The starting design is a 74-residue minibinder that lays two helices against a lysozyme inhibitor from Pseudomonas chlororaphis.

Target sequence: MRKHSSVLLAGLALSLMASAASAEQYLPDVVSKAPYKTAYAQMLAFPSWVSKAEGTATPVEKVSAGGSHFTVGHMCKPHDCADNQLIVVFSADGKQSWGLLATRSADAKVFNKQILGNPDAVVAALLSKSFAEQNPEK

Starting design: NEIDIAGIRFSGPGELSLDELEFLIWRVQRRKSKIVEAIARSGDSDREEKAREYRELQRDLEILIKAYREKKKQ

Predicted complex (target, then binder):
Amino acid sequence: MRKHSSVLLAGLALSLMASAASAEQYLPDVVSKAPYKTAYAQMLAFPSWVSKAEGTATPVEKVSAGGSHFTVGHMCKPHDCADNQLIVVFSADGKQSWGLLATRSADAKVFNKQILGNPDAVVAALLSKSFAEQNPEK
Amino acid sequence: NEIDIAGIRFSGPGELSLDELEFLIWRVQRRKSKIVEAIARSGDSDREEKAREYRELQRDLEILIKAYREKKKQ
Repeated sequence: MRKHSSVLLAGLALSLMASAASAEQYLPDVVSKAPYKTAYAQMLAFPSWVSKAEGTATPVEKVSAGGSHFTVGHMCKPHDCADNQLIVVFSADGKQSWGLLATRSADAKVFNKQILGNPDAVVAALLSKSFAEQNPEK
Repeated sequence: NEIDIAGIRFSGPGELSLDELEFLIWRVQRRKSKIVEAIARSGDSDREEKAREYRELQRDLEILIKAYREKKKQ
């Protein structure tokens, strides 16, 4: 009886792996659905690749900061990815969205950055941290 | 009374074109990002002043976005 308990624990680990795999979503898919769609539109961004969510994306991530949970997405402009980047953060309920749009001229080293929405200090720090992870030389 | 948004004075945001509103929105969004970076670099002595400026820009941006959406409907 005691030796069979180890097999049950292994089964639970496999279940957790399956759950993690189903969590992979991309920013364009996330913002196509309520409530994220409304929150994303309320951010108001002018570049069409941003407002239409027509970019190259990586899987979104769930993060914790300041005692709250957030969803973080990354997207960049097709064919100009390194020089045109977007970080988006959603509140846990998906009803609020904030962003950091970073753009630069080709071969420029410094980005022009625009904060989208009205983030507080926790979200602003999360946007800044996520940008630094995408651009480690910063 | 006149209001000062991003260093520009005007009677109200309704007097601005869509292009002028977009420029001011961009300017406020960029300035907000610079304040976030400045808070990260500065010591404690400047944080409250920078936080106050950030909140003022948040209010300015709300006004500009509302005006943009209203003018876009016209």

On binder helix 1, Glu22 and Ile25 rest against target Phe46, while Trp26, Gln29, Arg30 and Ser33 follow the target strand from Asn112 to Ile115. Further along, Lys32 hydrogen-bonds to target Asn118, Val36 touches target Ala124, and Glu37 forms a salt bridge with target Lys113. On helix 2, Tyr54 and Gln58 meet the target loop at Asn118 and Pro119, while Ile65, Tyr68 and Arg69 cover target Gln42, Leu44 and Phe46.

All structures and outcomes here come from computational prediction, and none is measured in an experiment. Each mutant is made from the best design so far, called the template, and is compared with it.

## Mutant 1: position 36

The edit is Val36 to Gln, where helix 1 touches target Ala124. The calculation strongly disfavors it. No reliable pose emerges, perhaps because a longer, polar side chain fits poorly against a small nonpolar contact.

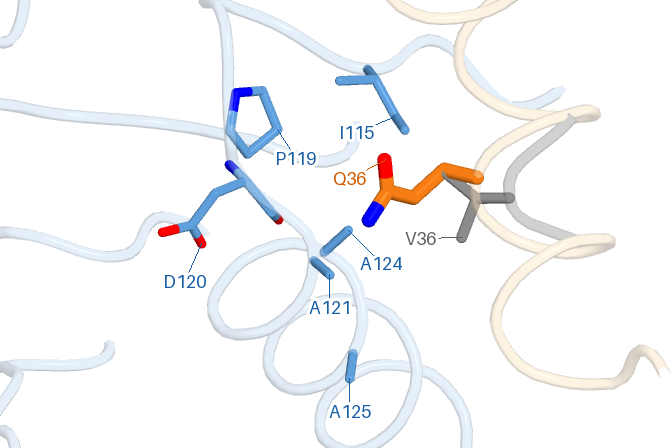
Val36 to Gln overlaid on the template pose, with the old side chain gray, the new one orange, and target residues including Ala121, Ala124 and Ala125 blue. Only one of the repeated predictions is pictured each time, with dashes for its possible hydrogen bonds; the description keeps to bonds found in a majority of the models.

## Mutant 2: position 69

Arg69 to Lys changes the helix 2 residue that hydrogen-bonds to the backbone of target Gln42. The mutant comes out far behind in the prediction, and its placement is uncertain. Lysine keeps the charge, so arginine's reach or its guanidinium group probably matters.

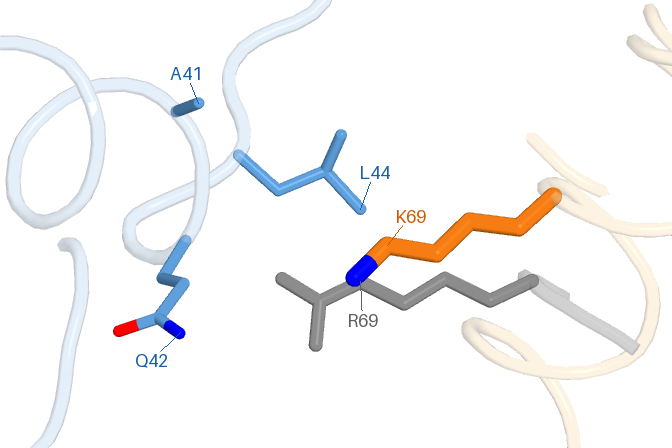
Arg69 to Lys, with target Ala41, Gln42 and Leu44.

## Mutant 3: position 33

Ser33 to Pro alters a helix 1 residue lying against target Lys113 and Ile115. The edit is predicted to be harmful. There is no dependable pose, but proline lacks a backbone NH and may distort the helix where it meets the strand.

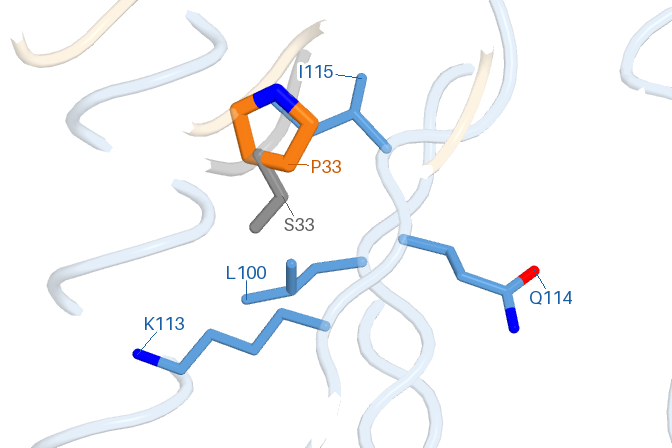
Ser33 to Pro, with target Leu100, Lys113, Gln114 and Ile115.

## Mutant 4: position 29

Gln29 to Ile replaces a helix 1 residue that nestles against target Gln114 and Ile115, hydrogen-bonding to the former and, backbone to backbone, to the latter. It is heavily disfavored by the calculation. The binder has no clear placement, possibly because branched, nonpolar isoleucine suits the strand's polar groups less well than an amide does.

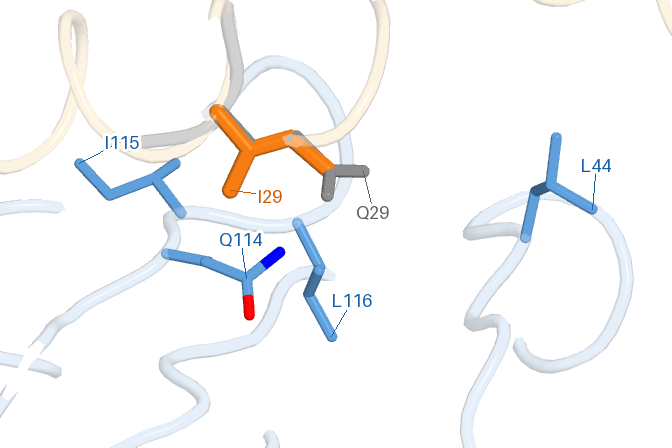
Gln29 to Ile on the template pose, with target Gln114, Ile115 and Leu116.

## Mutant 5: position 54

Tyr54 to Trp enlarges the helix 2 residue that hydrogen-bonds to the backbone of target Pro119. This is predicted to be very harmful, and the pose becomes unreliable. The bulkier indole probably cannot put a donor where the tyrosine hydroxyl sits.

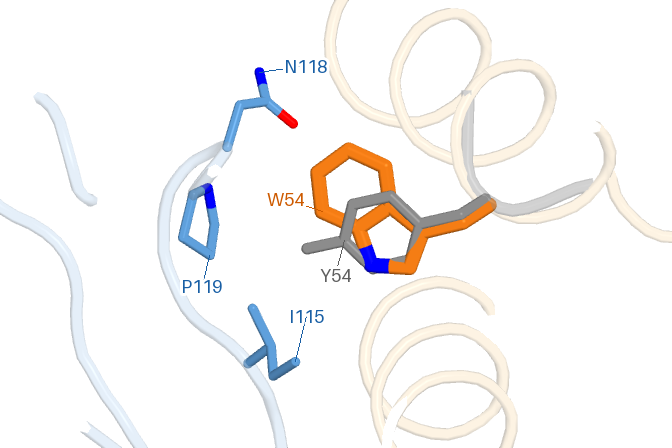
Tyr54 to Trp on the template pose, with target Ile115, Asn118 and Pro119.

## Mutant 6: positions 22 and 29

Glu22 to Met and Gln29 to Leu change contacts with target Phe46 and with target Gln114 and Ile115, respectively. The pair comes out far behind in the prediction, with no trustworthy pose. Losing the glutamine amide is a plausible cause, though the two edits are not separated.

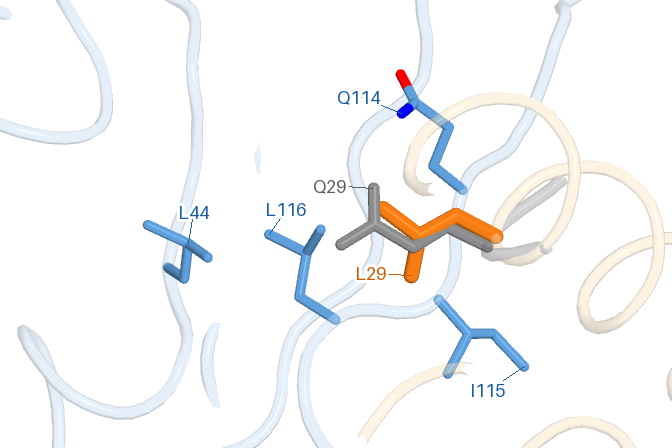
Gln29 to Leu on the template pose, with target Gln114, Ile115 and Leu116.

## Mutant 7: position 69

Arg69 to Asp reverses the charge of the residue bonded to the backbone of target Gln42. The calculation disfavors it sharply and leaves the pose unresolved. Aspartate is short and cannot donate a side-chain hydrogen bond to a carbonyl, which may explain the loss.

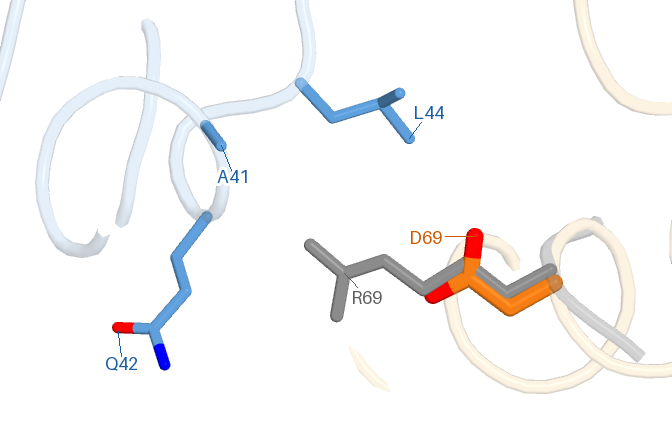
Arg69 to Asp on the template pose, with target Ala41, Gln42 and Leu44.

## Mutant 8: positions 22 and 68

Glu22 to Ala comes with Tyr68 to Glu. Both old residues touch target Phe46, and the tyrosine also covers target Leu44. Together the edits are predicted to be very harmful. No convincing pose remains, and the likely fault is poorer cover for this hydrophobic patch, through either edit or both.

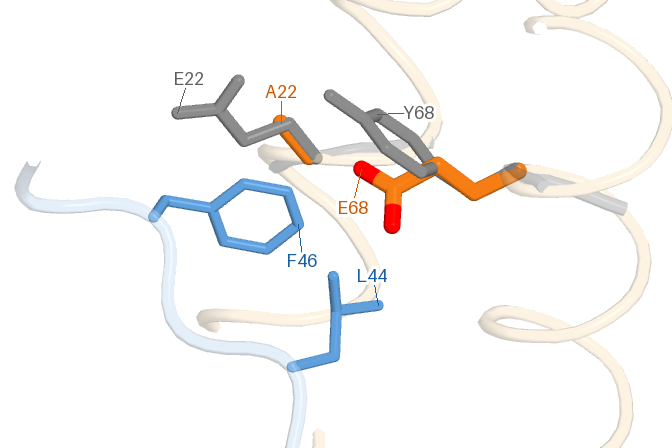
Tyr68 to Glu and Glu22 to Ala on the template pose, with target Leu44 and Phe46.

## Mutant 9: position 33

Ser33 to Ala removes a hydroxyl beside target Lys113 and Ile115. The mutant is strongly favored by the calculation and becomes the template. Ala33 sits against target Lys113 and Gln114, while binder Lys32 loses its hydrogen bond to target Asn118. Alanine probably fits because it is small, supports the helix and has no polar group to bury.

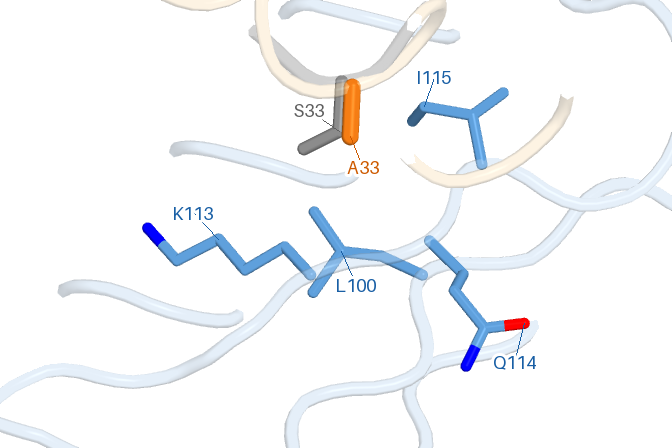
Ser33 to Ala, with target Leu100, Lys113, Gln114 and Ile115.

## Mutant 10: position 29

The edit is Gln29 to Arg. In the new template, the glutamine leans on target Gln114 and keeps its backbone bond with target Ile115. The mutant comes out far behind in the prediction. Its contacts cannot be read reliably, but arginine may be too long for so close an approach.

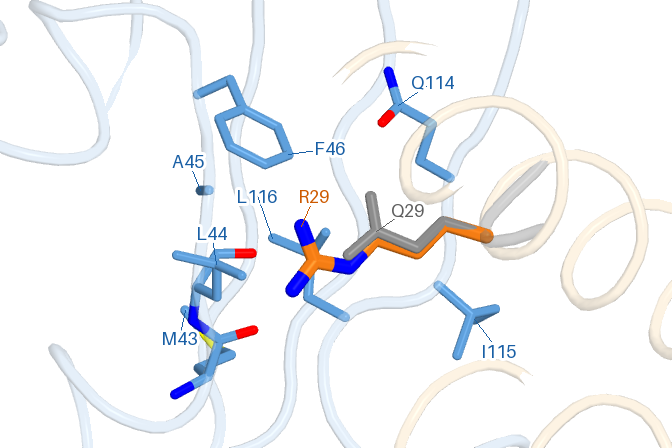
Gln29 to Arg on the template pose, with target Leu44, Phe46, Gln114 and Ile115.

## Mutant 11: position 29

Gln29 to Leu, this time alone, alters the same contact with target Gln114 and Ile115. It is strongly disfavored by the calculation, with no settled pose. Leucine is close to glutamine in size, which suggests that shape or polarity matters as well as volume.

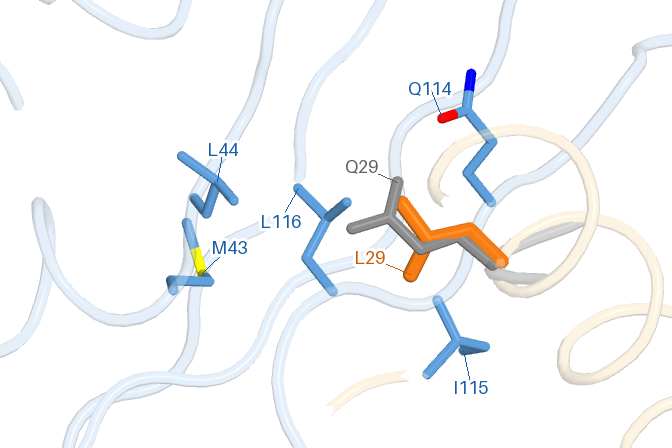
Gln29 to Leu on the template pose, with target Leu44, Gln114, Ile115 and Leu116.

## Mutant 12: positions 32 and 58

Lys32 to Met is paired with Gln58 to Lys. Lys32 touches target Ile115 and hydrogen-bonds to the backbone of target Gly117, while Gln58 rests on target Asn118. The pair comes out ahead in the prediction, and both edits join Ala33 in the template.

Met32 only grazes target Ile115, Asn118 and Pro119. Lys58 lies along target Asn118, Pro119 and Asp120, with hydrogen bonding to Asn118 that involves the backbone. Binder Gln29 gains hydrogen bonds to the backbone of target Ile115 and Gly117, and binder Leu61 now meets target Asn118. Moving the positive charge between helices may let this loop sit closer, but neither edit can be credited alone.

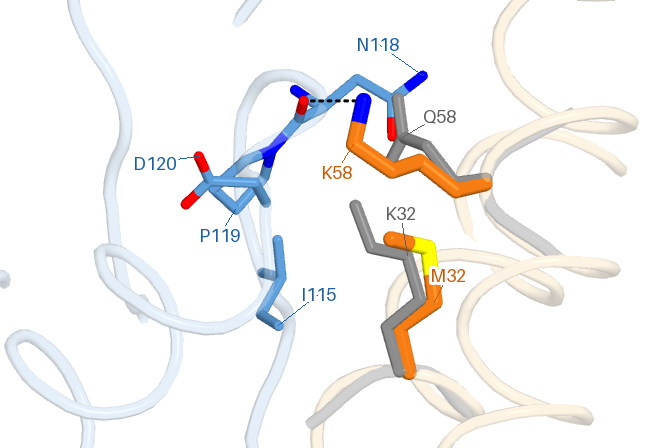
Gln58 to Lys and Lys32 to Met, with the old binder overlaid on the new pose beside target Ile115, Asn118, Pro119 and Asp120.

## Mutant 13: positions 65 and 69

Ile65 to Val shortens a side chain touching target Leu44, and Arg69 to Phe replaces the one bonded to target Gln42. The combination is predicted to be very harmful and gives no dependable pose. Thinner packing, the missing donor or both could be responsible.

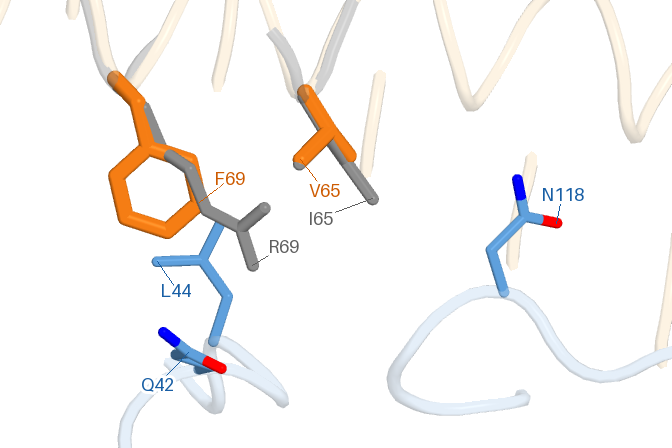
Arg69 to Phe and Ile65 to Val on the template pose, with target Gln42, Leu44 and Asn118.

## Mutant 14: position 69

Arg69 to Phe now changes the contact with the target Gln42 backbone on its own. It comes out far behind in the prediction, its placement unclear. This edit is enough for a large loss, probably because the ring cannot replace the hydrogen bond. The effect of valine at binder position 65 remains unknown.

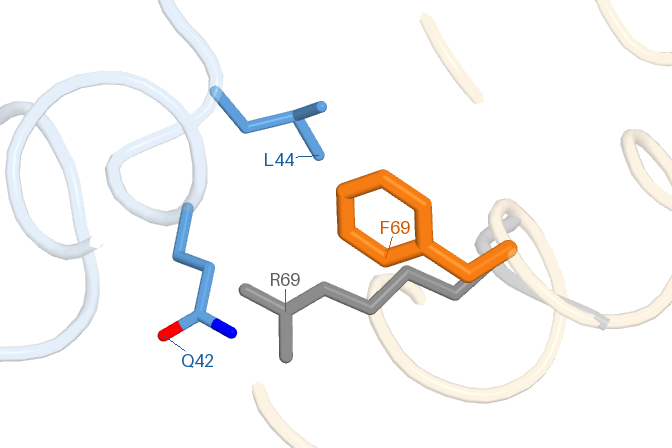
Arg69 to Phe on the template pose, with target Gln42 and Leu44.

## Mutant 15: position 29

Gln29 to Arg returns in a template where the glutamine hydrogen-bonds to target Gln114 and to the backbone of target Ile115 and Gly117. The calculation again disfavors it heavily and finds no reliable pose. A longer, charged side chain seems unable to reproduce the amide's fit.

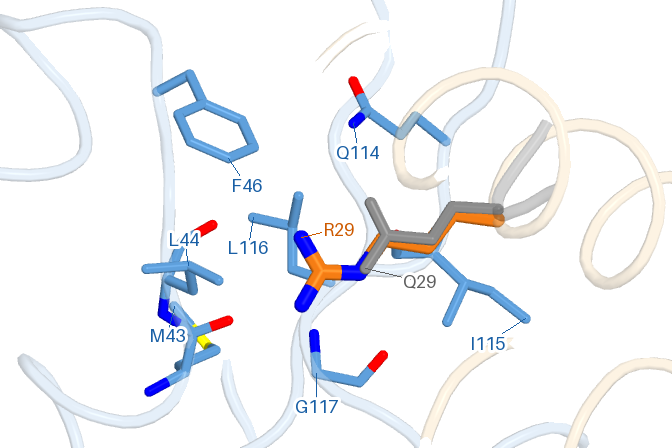
Gln29 to Arg on the template pose, with target Gln114, Ile115, Leu116 and Gly117.

## Mutant 16: position 40

Ala40 to Ile enlarges a helix 1 residue with no consistent target contact. The edit is predicted to be harmless but no real help, so the template keeps alanine. Ile40 reaches target Ala125 and Lys129, binder Val36 also meets Ala125, and binder Lys58 adds a hydrogen bond to target Asn118. Binder Ala33 loses touch with target Gln114, so gains and losses may cancel.

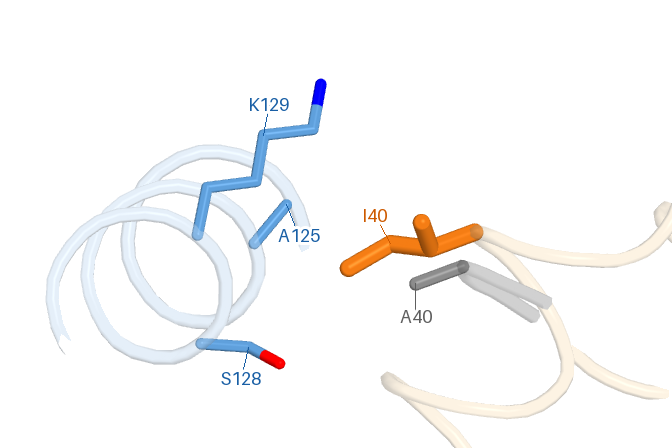
Ala40 to Ile, with target Ala125, Ser128 and Lys129.

## Mutant 17: positions 22 and 32

Glu22 to Lys changes a contact with target Phe46, and Met32 to Arg replaces a light touch on target Ile115, Asn118 and Pro119. The mutant comes out far behind in the prediction. Lys22 still meets Phe46, and Arg32 hydrogen-bonds to Asn118 and the Pro119 backbone. However, the binder shifts, losing the hydrogen bonds from Gln29 to target Gln114 and from Lys58 to the target Asn118 backbone. That disturbance may outweigh the new bonds, though either edit could cause it.

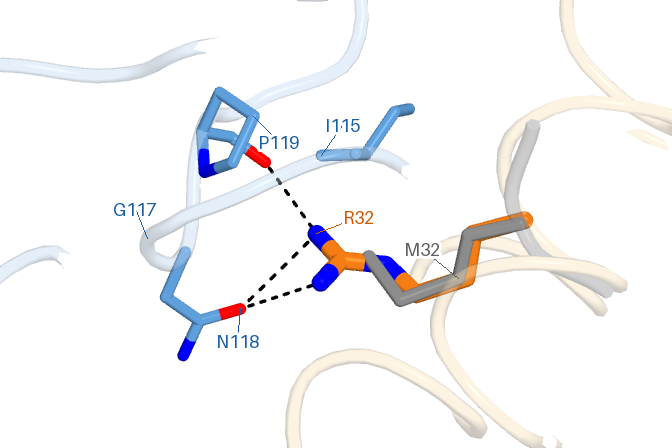
Met32 to Arg, with target Ile115, Gly117, Asn118 and Pro119.

## Mutant 18: position 69

Arg69 to Met puts a flexible, nonpolar chain in place of the one bonded to the target Gln42 backbone. It is predicted to be very harmful. Met69 settles against target Leu44, and binder Gln29 loses its bond to the target Gly117 backbone. Hydrophobic contact apparently cannot make up for arginine's hydrogen bond.

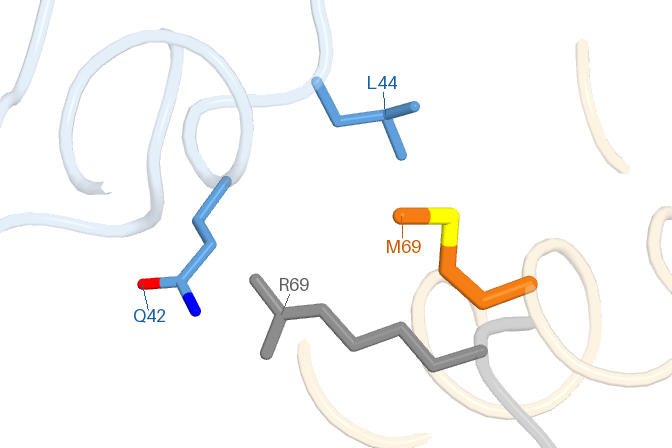
Arg69 to Met, with target Gln42 and Leu44.

## The final design and what the target wants

The best design is mutant 12, carrying Lys32 to Met, Ser33 to Ala and Gln58 to Lys. It comes out far ahead of the start in the prediction, with a confidently modelled interface.

Final sequence: NEIDIAGIRFSGPGELSLDELEFLIWRVQRRMAKIVEAIARSGDSDREEKAREYRELKRDLEILIKAYREKKKQ

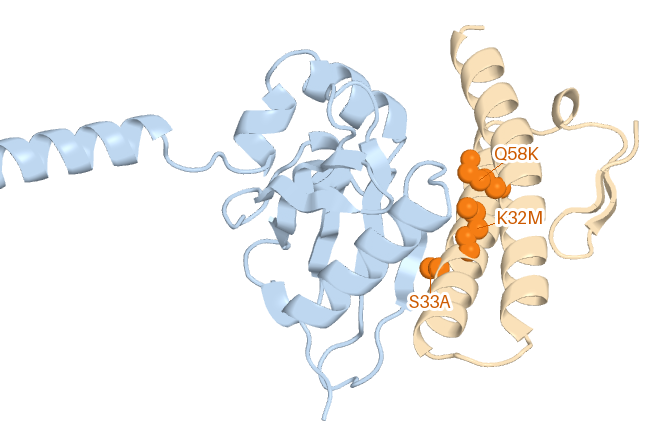
The whole final complex, with the target pale blue, the binder pale orange and the side chains that differ from the start as orange spheres.

Along the target strand from Lys113 to Ile115, the predictions favor a small, helix-friendly alanine at binder position 33 and glutamine's neutral amide at 29. At the target loop around Asn118, they favor binder Met32 and Lys58 as a pair, with the Tyr54 hydroxyl nearby. Arginine is preferred at binder position 69, where it reaches the target Gln42 backbone, and compact valine at 36, against target Ala124.

Binder Glu22, Ile25, Ile65 and Tyr68 cover target Leu44 and Phe46, though none is edited alone. Binder Trp26 and Arg30 against target Gln114, and the salt bridge from Glu37 to target Lys113, remain untested.

The predictions argue against Ile, Leu or Arg at binder position 29, and against Lys, Asp, Phe or Met at 69. They also disfavor Pro at 33, Gln at 36, Trp at 54, and the pairings of Ala22 with Glu68 and Lys22 with Arg32. Overall, they favor a close fit that preserves hydrogen bonds to the target's backbone, while extra bulk at binder position 40 brings no predicted gain.